The target was a peptidoglycan domain protein from Bacteroidota.

Target sequence: MANFSKAIDLILKNEGGYQAHPNDKGNYNSKGQLVGTKYGISAKTLEGWKAYPVTTIDMQNLSITEAKEIYFKYYWLRIQGNSIQDQDNAELIFDHSVNAGVGGASKLVQKVLNGFGASLSVDGEIGSQTLHVLNVTNQNRFFDAFKKARVSYYISISGGSNSVFAKGWIKRVLDFEKKK

Starting minibinder sequence: MSRRAQREADRRELRRLAQLLYDARSLPPGERERAYREIKEEFRAFFLRAKAFFGSPVSDARIGDMAKAIVDATKGLEDAQFGYVEEGLLGLLR

Modelled complex:
Amino acid sequence: MANFSKAIDLILKNEGGYQAHPNDKGNYNSKGQLVGTKYGISAKTLEGWKAYPVTTIDMQNLSITEAKEIYFKYYWLRIQGNSIQDQDNAELIFDHSVNAGVGGASKLVQKVLNGFGASLSVDGEIGSQTLHVLNVTNQNRFFDAFKKARVSYYISISGGSNSVFAKGWIKRVLDFEKKK
Amino acid sequence: MSRRAQREADRRELRRLAQLLYDARSLPPGERERAYREIKEEFRAFFLRAKAFFGSPVSDARIGDMAKAIVDATKGLEDAQFGYVEEGLLGLLR
């Protein structure tokens, strides 16, 4: 079964500390104020966790321990990460859920598995039927297909305000490798 | 031309453009940068013809940004990574 501690270390390896670049939409709270991101946790994500619009000080004071709790509850558990058998695929799905949202990542999993001949509802929730199909499919085949689907996704959104980030997103996906 | 024949033509064109990106990596630095600029313009022209790929209205400037992002993302890729770019491009076709 996949291990969160390994998956979160991968996510945080590439995340810096506090940053407040004005062109990063994730740095703005629900009031439109530039408050920043820390450990990859966006202003609106922390607002949801704290249950109030966060300030720059709130963001700067976010601990790594609390950041990991947010990743675990809001992302890892929602993709059923503990029930995914393959570590590399769990990490790949988890990474997409953090970048593109849990619903979008879950739909992409279901679409890839349906491309292999499954008949899953593409509902954006990884339930027992999706988990069963995911865990019994060829894991290398799924890894390759999901990675390709992520590249296609990032190409499709790479224009406009996203253009400054698109290269980084595509290269991040391409750098994932299946270890076994 | 039928929709099936157009889709096959679009697949062939995207595979050709991906091959040009792959081959450009073997060129000397000056020639390589010229090739990248030309390939970027070919991607841009392709996407302008096929705006329906994007599922929503897309400006000419946004299409230019996408073409640039594809070319830039392939610079420095290992051979094993390149197939994911080609298949990702093909995944844009409906």
């Amino acid at each position: 079964m996949a291990n969160f501690s390994k998956a979160i270390d991968l996510i945080l390896k590439n995340e810096g500390g506090y940053q407040a670049h004005p062109n990063d939409k994730g740095n703005y709270n629900s009031k439109g104020q530039l408050v920043g991101t820390k450990y990859g946790i966006s202003a609106k994500t922390l607002e949801g966790w704290k249950a109030y619009p966060v300030t720059t000080i709130d963001m700067q004071n976010l601990s790594i321990t609390e950041a990991k709790e947010i990743y675990f509850k809001y992302y890892w558990l929602r993709i059923q990460g503990n029930s995914i058998q393959d570590q590399d695929n769990a990490e790949l799905i988890f990474d997409h859920s953090v970048n593109a949202g849990v619903g979008g990542a879950s739909k992409l999993v279901q679409k890839v598995l349906n491309g292999f001949g499954a008949s899953l509802s593409v509902d954006g929730e990884i339930g027992s039927q999706t988990l069963h199909v995911l865990n019994v499919t060829n894991q290398n085949r799924f890894f390759d297909a999901f990675k390709k689907a992520r590249v296609s996704y990032y190409i499709s959104i790479s224009g406009g305000s996203n253009s400054v980030f698109a290269k980084g997103w595509i290269k991040r996906v391409l750098d994932f490798e299946k270890k076994k | 031309m039928s929709r099936r024949a157009q889709r096959e033509a679009d697949r062939r064109e995207l595979r050709r453009l991906a091959q040009l990106l792959y081959d450009a990596r073997s060129l000397p630095p000056g020639e390589r940068e010229r090739a990248y600029r030309e390939i970027k313009e070919e991607f841009r022209a392709f996407f302008l013809r096929a705006k329906a790929f994007f599922g929503s209205p897309v400006s000419d400037a946004r299409i230019g940004d996408m073409a640039k992002a594809i070319v830039d993302a392939t610079k420095g890729l290992e051979d094993a990574q390149f197939g994911y770019v080609e298949e990702g491009l093909l995944g844009l076709l409906r």

All structures and effects on binding described here were computed predictions, not laboratory measurements.

## Variant 1: E87P

In the starting design, Glu87 on the binder's fourth helix lay against target Lys148. The E87P variant was predicted to leave the binder less able to bind, and it was dropped. No reliable bound arrangement emerged. Proline lacks the backbone NH that a helix needs, so the edit may have distorted the helix as well as removing a negative charge beside the lysine.

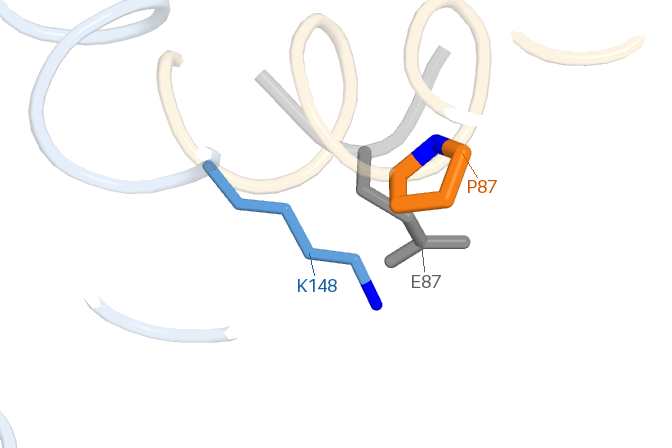
E87P overlaid on the earlier pose beside target Lys148, with the old side chain gray, the new one orange and the target's residues blue. The close-ups each come from a single predicted structure, whose polar contacts are dashed; a bond that most other predictions lack is treated as absent in the text.

## Variant 2: R62F

Arg62, on the binder's third helix, touched Gly159 in a target loop. With R62F, predicted binding weakened sharply, and the starting design remained the current lead. The variant could not be placed on the target with confidence, so there were no new contacts to explain why this version of the binder took the ring so poorly.

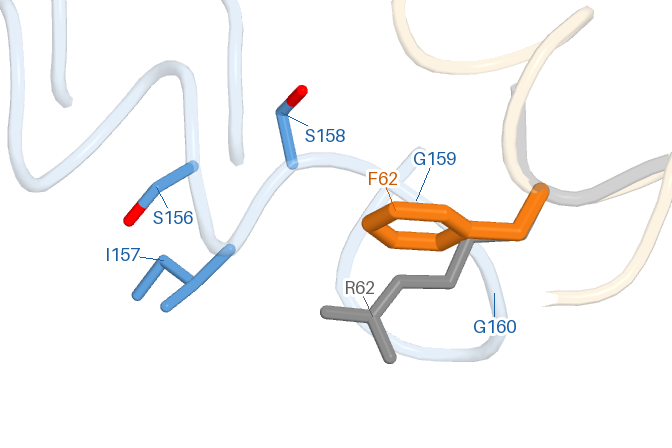
R62F overlaid on the earlier pose, with target residues Ser156 through Gly160.

## Variant 3: L89T

Binder Leu89, on helix 4, rested against target Ile155. L89T left the design a much weaker binder in the prediction and was set aside. No dependable pose was found. Threonine is smaller, more polar and less suited to a helix than leucine, and the starting design may have had nothing to make up for that.

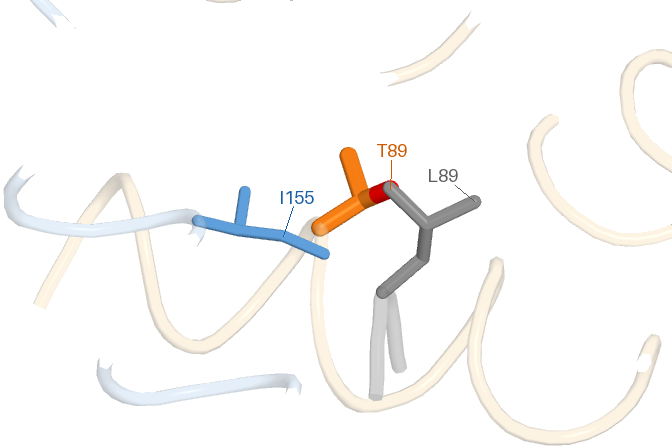
L89T overlaid on the earlier pose beside target Ile155.

## Variant 4: G83A

Gly83 sat in the binder's helix 4 without any consistent contact with the target. The computed effect of G83A on binding was positive, and this variant became the current lead. Ala83 made no consistent contact either, so the interface did not explain the gain. Alanine favors a helix much more than glycine does, and it may have steadied the segment carrying binder Gln81, Tyr84 and Val85.

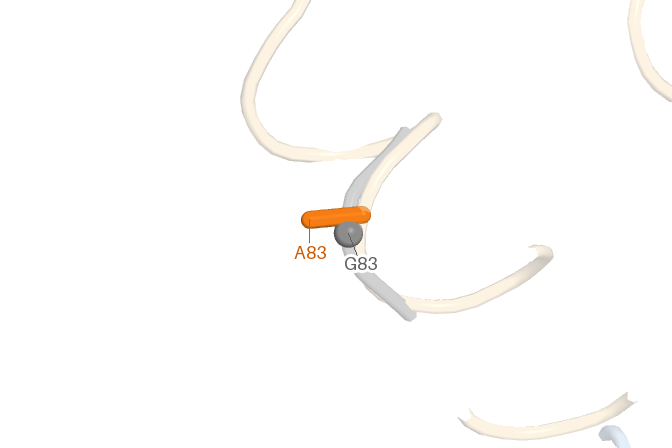
G83A, with no target residue near enough to be drawn.

## Variant 5: A69V/L89T

Binder Ala69, on helix 3, only grazed target Ser158 and Ala166, while binder Leu89 lay against target Ile155. The A69V/L89T variant was expected to be better able to bind, and both edits joined G83A in the current lead.

Val69 settled against target Ala166, whereas Thr89 hardly reached Ile155. Binder Arg62 traded its contact with target Gly159 for a hydrogen bond to the Ser156 backbone, and target Ser158 gained binder Asp65 as a neighbor while losing Met66. Since L89T alone had fared badly, the larger Val69 plausibly compensated by filling a gap. However, A69V was never tried alone, and Ala83 may also have made the threonine easier to accept.

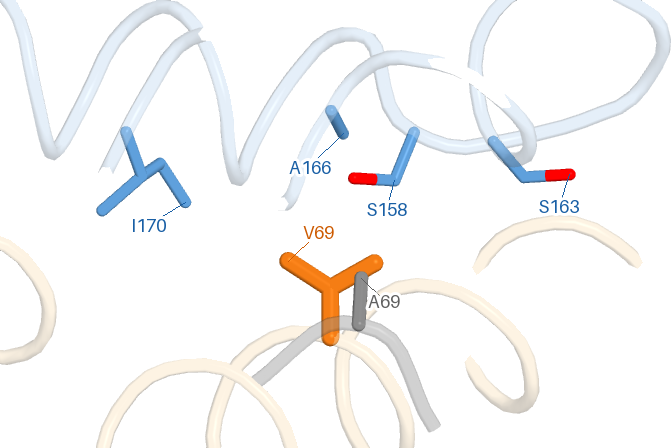
A69V with target Ser158, Ser163, Ala166 and Ile170.

## Variant 6: I70E/E87N

Binder Ile70, on helix 3, contacted target Ile155, and binder Glu87 contacted target Lys148. With I70E/E87N, modelled binding fell steeply, and neither edit was kept. The complex had no trustworthy pose. Placing a charge against a hydrophobic side chain is usually costly, and removing the acid beside Lys148 could also have hurt, but the two effects could not be separated.

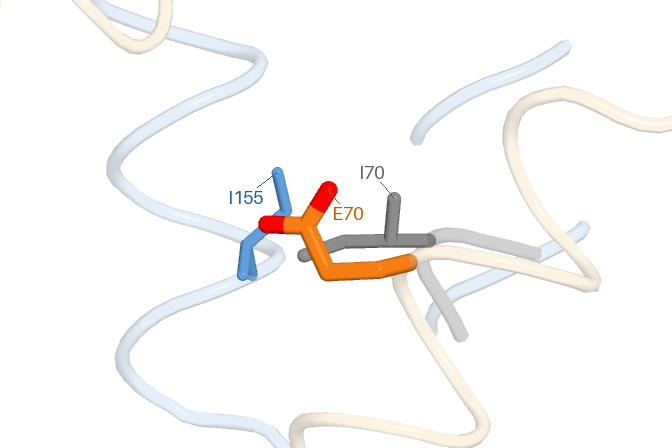
I70E overlaid on the earlier pose beside target Ile155.

## Variant 7: L92Y

Leu92, near the end of the binder's helix 4, lay across target Ile155 and Ser156. L92Y made for a far weaker predicted binder and was discarded.

Tyr92 kept both contacts and added a backbone hydrogen bond with target Ser152, while binder Arg62 and Val69 picked up target Gly159 and Ser163, respectively. However, binder Gln81 lost its packing against target Leu174 and its hydrogen bond to Asp175, and binder Asp65 lost target Ser158. The bulky ring may have nudged the helix, gaining contacts at one end at the other's expense.

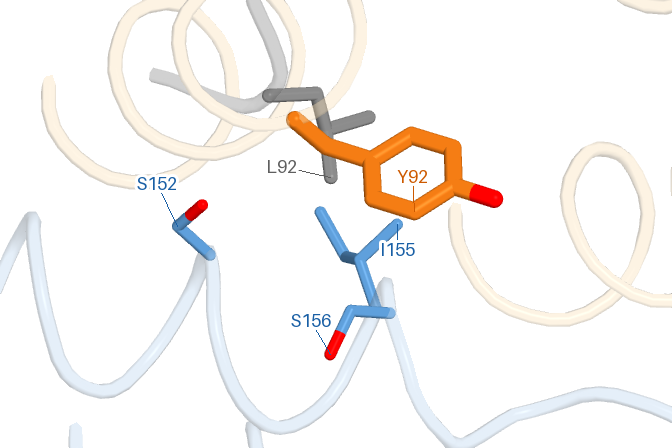
L92Y with target Ser152, Ile155 and Ser156.

## Variant 8: D65R/I70T

On the binder's helix 3, Asp65 nestled against target Ser158, Gly159 and Ser163, and Ile70 met target Ile155. The predicted effect of D65R/I70T was strongly negative, so the current lead stood. No bound position could be assigned reliably. A long, positive arginine may not have fitted where the short acid sat, and threonine would offer Ile155 less hydrophobic surface. Either could have been responsible.

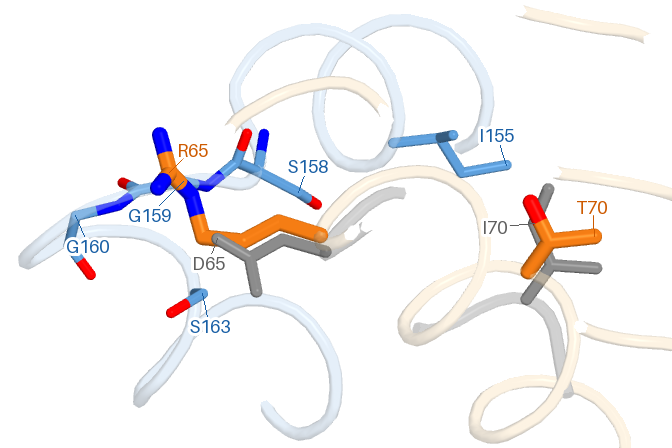
D65R/I70T overlaid on the earlier pose, with target Ile155, Ser158, Gly159, Gly160 and Ser163.

## Variant 9: G88A

Binder Gly88, on helix 4, formed a backbone hydrogen bond with target Ser152. The G88A variant was predicted to be much less able to bind, and the glycine stayed.

Ala88 pressed against target Val151 and Ser152 without that hydrogen bond. Binder Val85 lost target Leu174, and binder Asp65 lost target Ser158. Unlike position 83, position 88 faced the target closely, so even a methyl group probably wedged the helices apart.

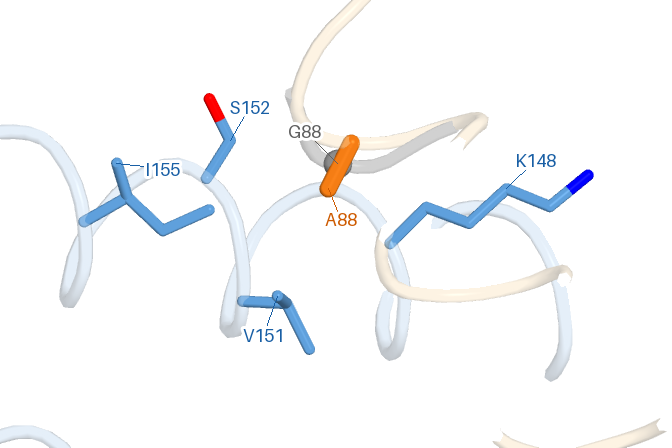
G88A with target Lys148, Val151, Ser152 and Ile155.

## Variant 10: R62F

In the current lead, binder Arg62 hydrogen-bonded to the backbone of target Ser156 and touched Ser158. With R62F, computed binding improved, and the edit was carried forward.

Phe62 lay against target Ile157 and Gly159. Binder Val69 gained target Ser163, while binder Asp65 lost target Ser158. The same edit had been very damaging in variant 2, so its value depended on the edits adopted since. These may have seated helix 3 so that the ring could reach the hydrophobic Ile157.

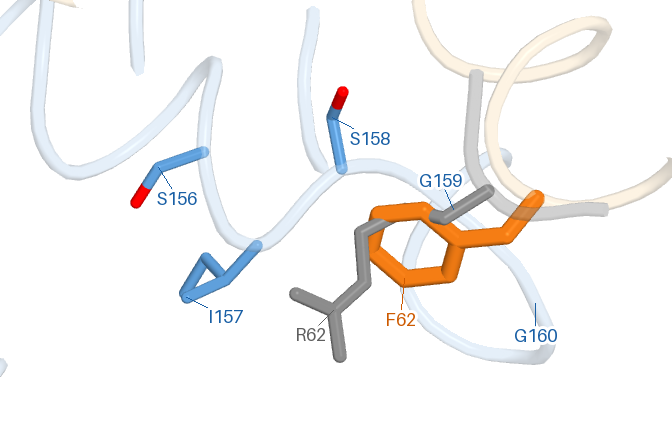
R62F with target Ser156, Ile157, Ser158, Gly159 and Gly160.

## Variant 11: D72S/E87D

Binder Asp72, on helix 3, only brushed target Lys167, and binder Glu87 still lay against target Lys148. D72S/E87D left a much weaker binder in the model, and both edits were dropped. Ser72 made fuller contact with Lys167, but Asp87 had no lasting partner on the target. Aspartate keeps glutamate's charge with one less carbon, so reach may have mattered, although losing the negative charge near Lys167 was also a possible cause.

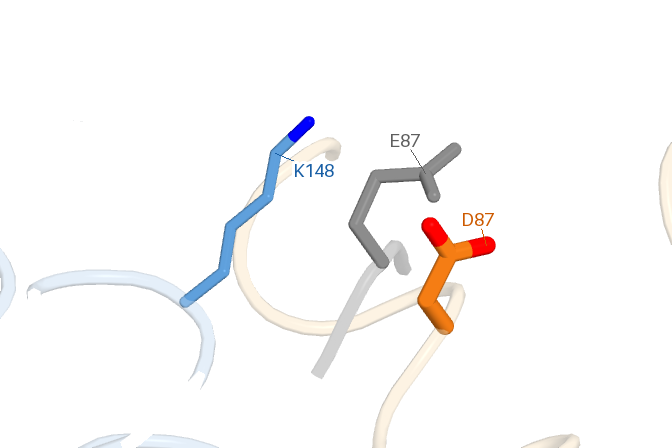
E87D with target Lys148.

## Variant 12: I70F

Binder Ile70 sat against target Ile155. The modelled effect of I70F on binding was negative, and the isoleucine was retained. Despite its size, Phe70 made only glancing contact with Ile155. This suggested that the site needed a particular shape as well as hydrophobicity, with a compact, branched side chain fitting better than a flat ring.

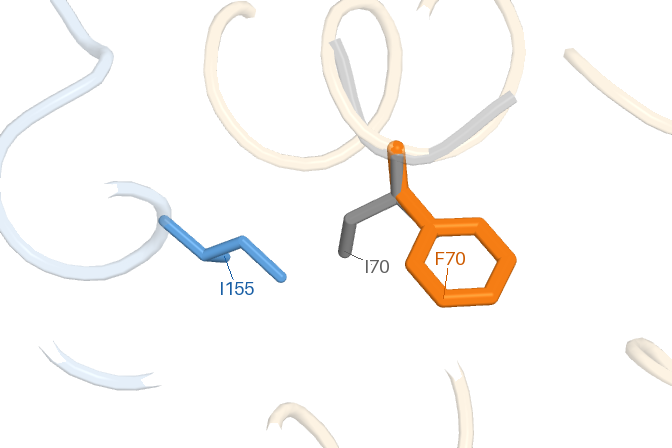
I70F with target Ile155.

## Variant 13: D65A/L92Q

Binder Asp65 touched target Gly159 and Ser163 and hydrogen-bonded to the Gly160 backbone, while binder Leu92 covered target Ile155 and Ser156. The D65A/L92Q variant was expected to be far less able to bind and was not kept.

The binder shifted on the target. Ala65 only skimmed target Arg172, Gln92 held no consistent contact, and binder Gln81 lost its hydrogen bond to target Asp175. Removing a polar anchor and a hydrophobic one together probably let the binder slide, though each edit's share was unknown.

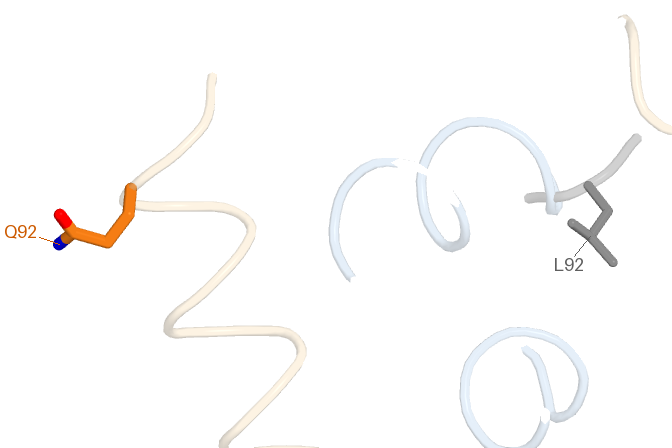
L92Q with the earlier binder overlaid on the new pose and no target residue near enough to be drawn.

## Variant 14: M66Y/T89V

Binder Met66, on helix 3, leaned on target Ile155, which binder Thr89 scarcely reached. With M66Y/T89V, predicted binding weakened greatly, leaving the current lead unchanged. No convincing pose resulted. Valine is close to threonine in shape, which made crowding by the rigid tyrosine the likelier cause, but neither edit was tried alone.

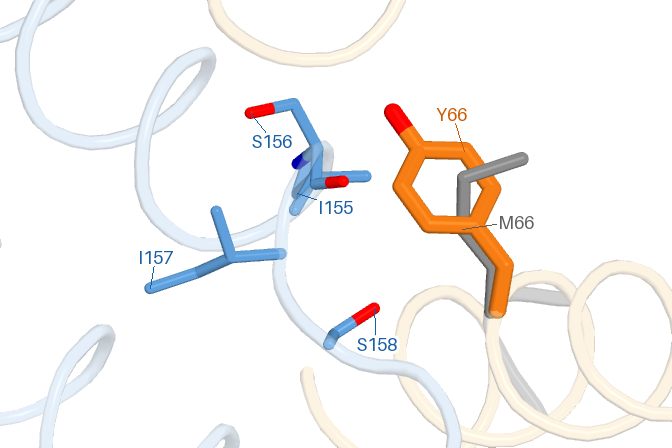
M66Y overlaid on the earlier pose, with target Ile155 through Ser158.

## Variant 15: Q81N/Y84F

On the binder's helix 4, Gln81 hydrogen-bonded to target Lys171, Asp175 and the backbone of Leu174, a residue it also rested against. Binder Tyr84 hydrogen-bonded to target Asp144 and lay among Asp144, Lys147, Lys148 and Leu174. Q81N/Y84F gave a far weaker predicted binder and was rejected.

Its placement on the target was uncertain. Both edits look conservative, yet asparagine shortens the amide's reach and phenylalanine lacks the hydroxyl, so either could have broken hydrogen bonds holding this end of the interface.

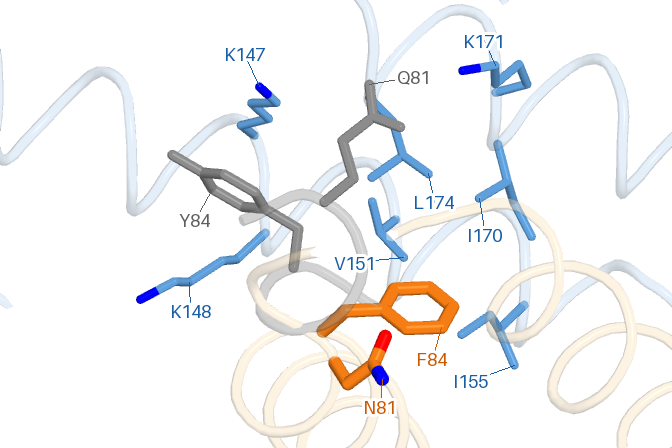
Q81N/Y84F overlaid on the earlier pose, with target residues including Lys147, Lys148, Lys171 and Leu174.

## Variant 16: Y84E

Binder Tyr84 bridged target Asp144, Lys147, Lys148 and Leu174. The computed effect of Y84E was strongly negative, and the tyrosine stayed. The model offered no reliable pose. Glutamate might seem suited to the lysines, but it probably could not replace the ring's broad surface and may have been repelled by Asp144.

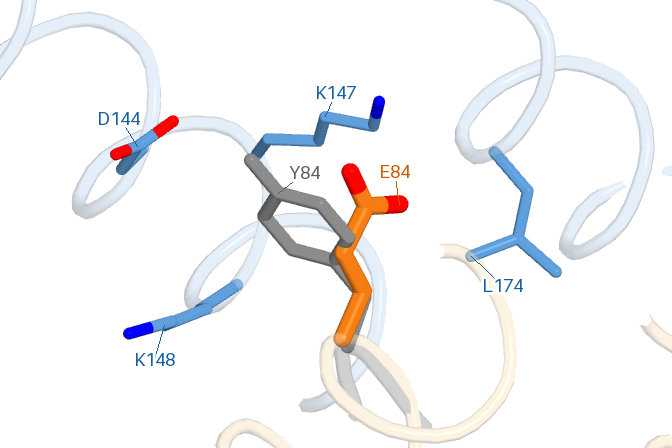
Y84E overlaid on the earlier pose, with target Asp144, Lys147, Lys148 and Leu174.

## What the predictions favored

The best design was variant 10, which carried R62F/A69V/G83A/L89T and was predicted to bind far better than the start, with a confidently modelled interface.

Final sequence: MSRRAQREADRRELRRLAQLLYDARSLPPGERERAYREIKEEFRAFFLRAKAFFGSPVSDAFIGDMAKVIVDATKGLEDAQFAYVEEGTLGLLR

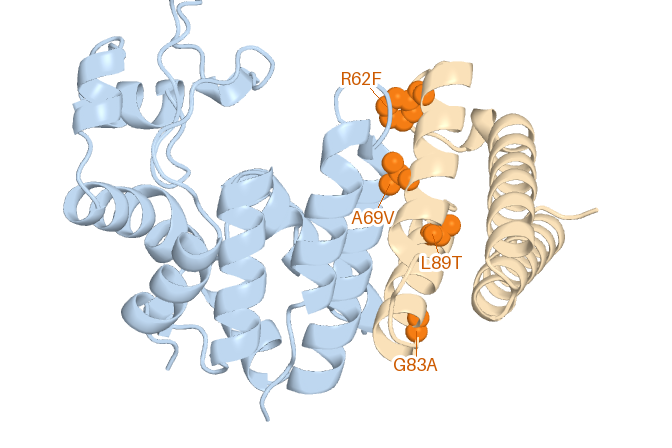
The whole final complex, with the target pale blue, the binder pale orange and side chains that differ from the start shown as orange spheres.

At the center, the predictions favored aliphatic side chains around target Ile155, supplied by binder Met66, Ile70 and Leu92. Variants with aromatic or polar residues there all fared worse, though several carried a second edit. Binder Ala73 extended this surface to target Ile170, and binder Leu77 and Val85 to target Leu174.

Near the target's glycine loop, the preferred binder had a short acid at 65 bonded to the Gly160 backbone, valine at 69 against target Ala166, and phenylalanine at 62 against target Ile157. Binder Phe62 and Thr89 were accepted only in the company of other edits.

Along helix 4, the predictions favored binder Gln81 for its hydrogen bonds, Tyr84 for its ring and hydroxyl, a full-length glutamate at 87 beside target Lys148, and helix-friendly alanine at 83, away from the target. They argued against proline at 87, an acid at 84, and even a methyl group at 88, where glycine let the binder approach target Ser152.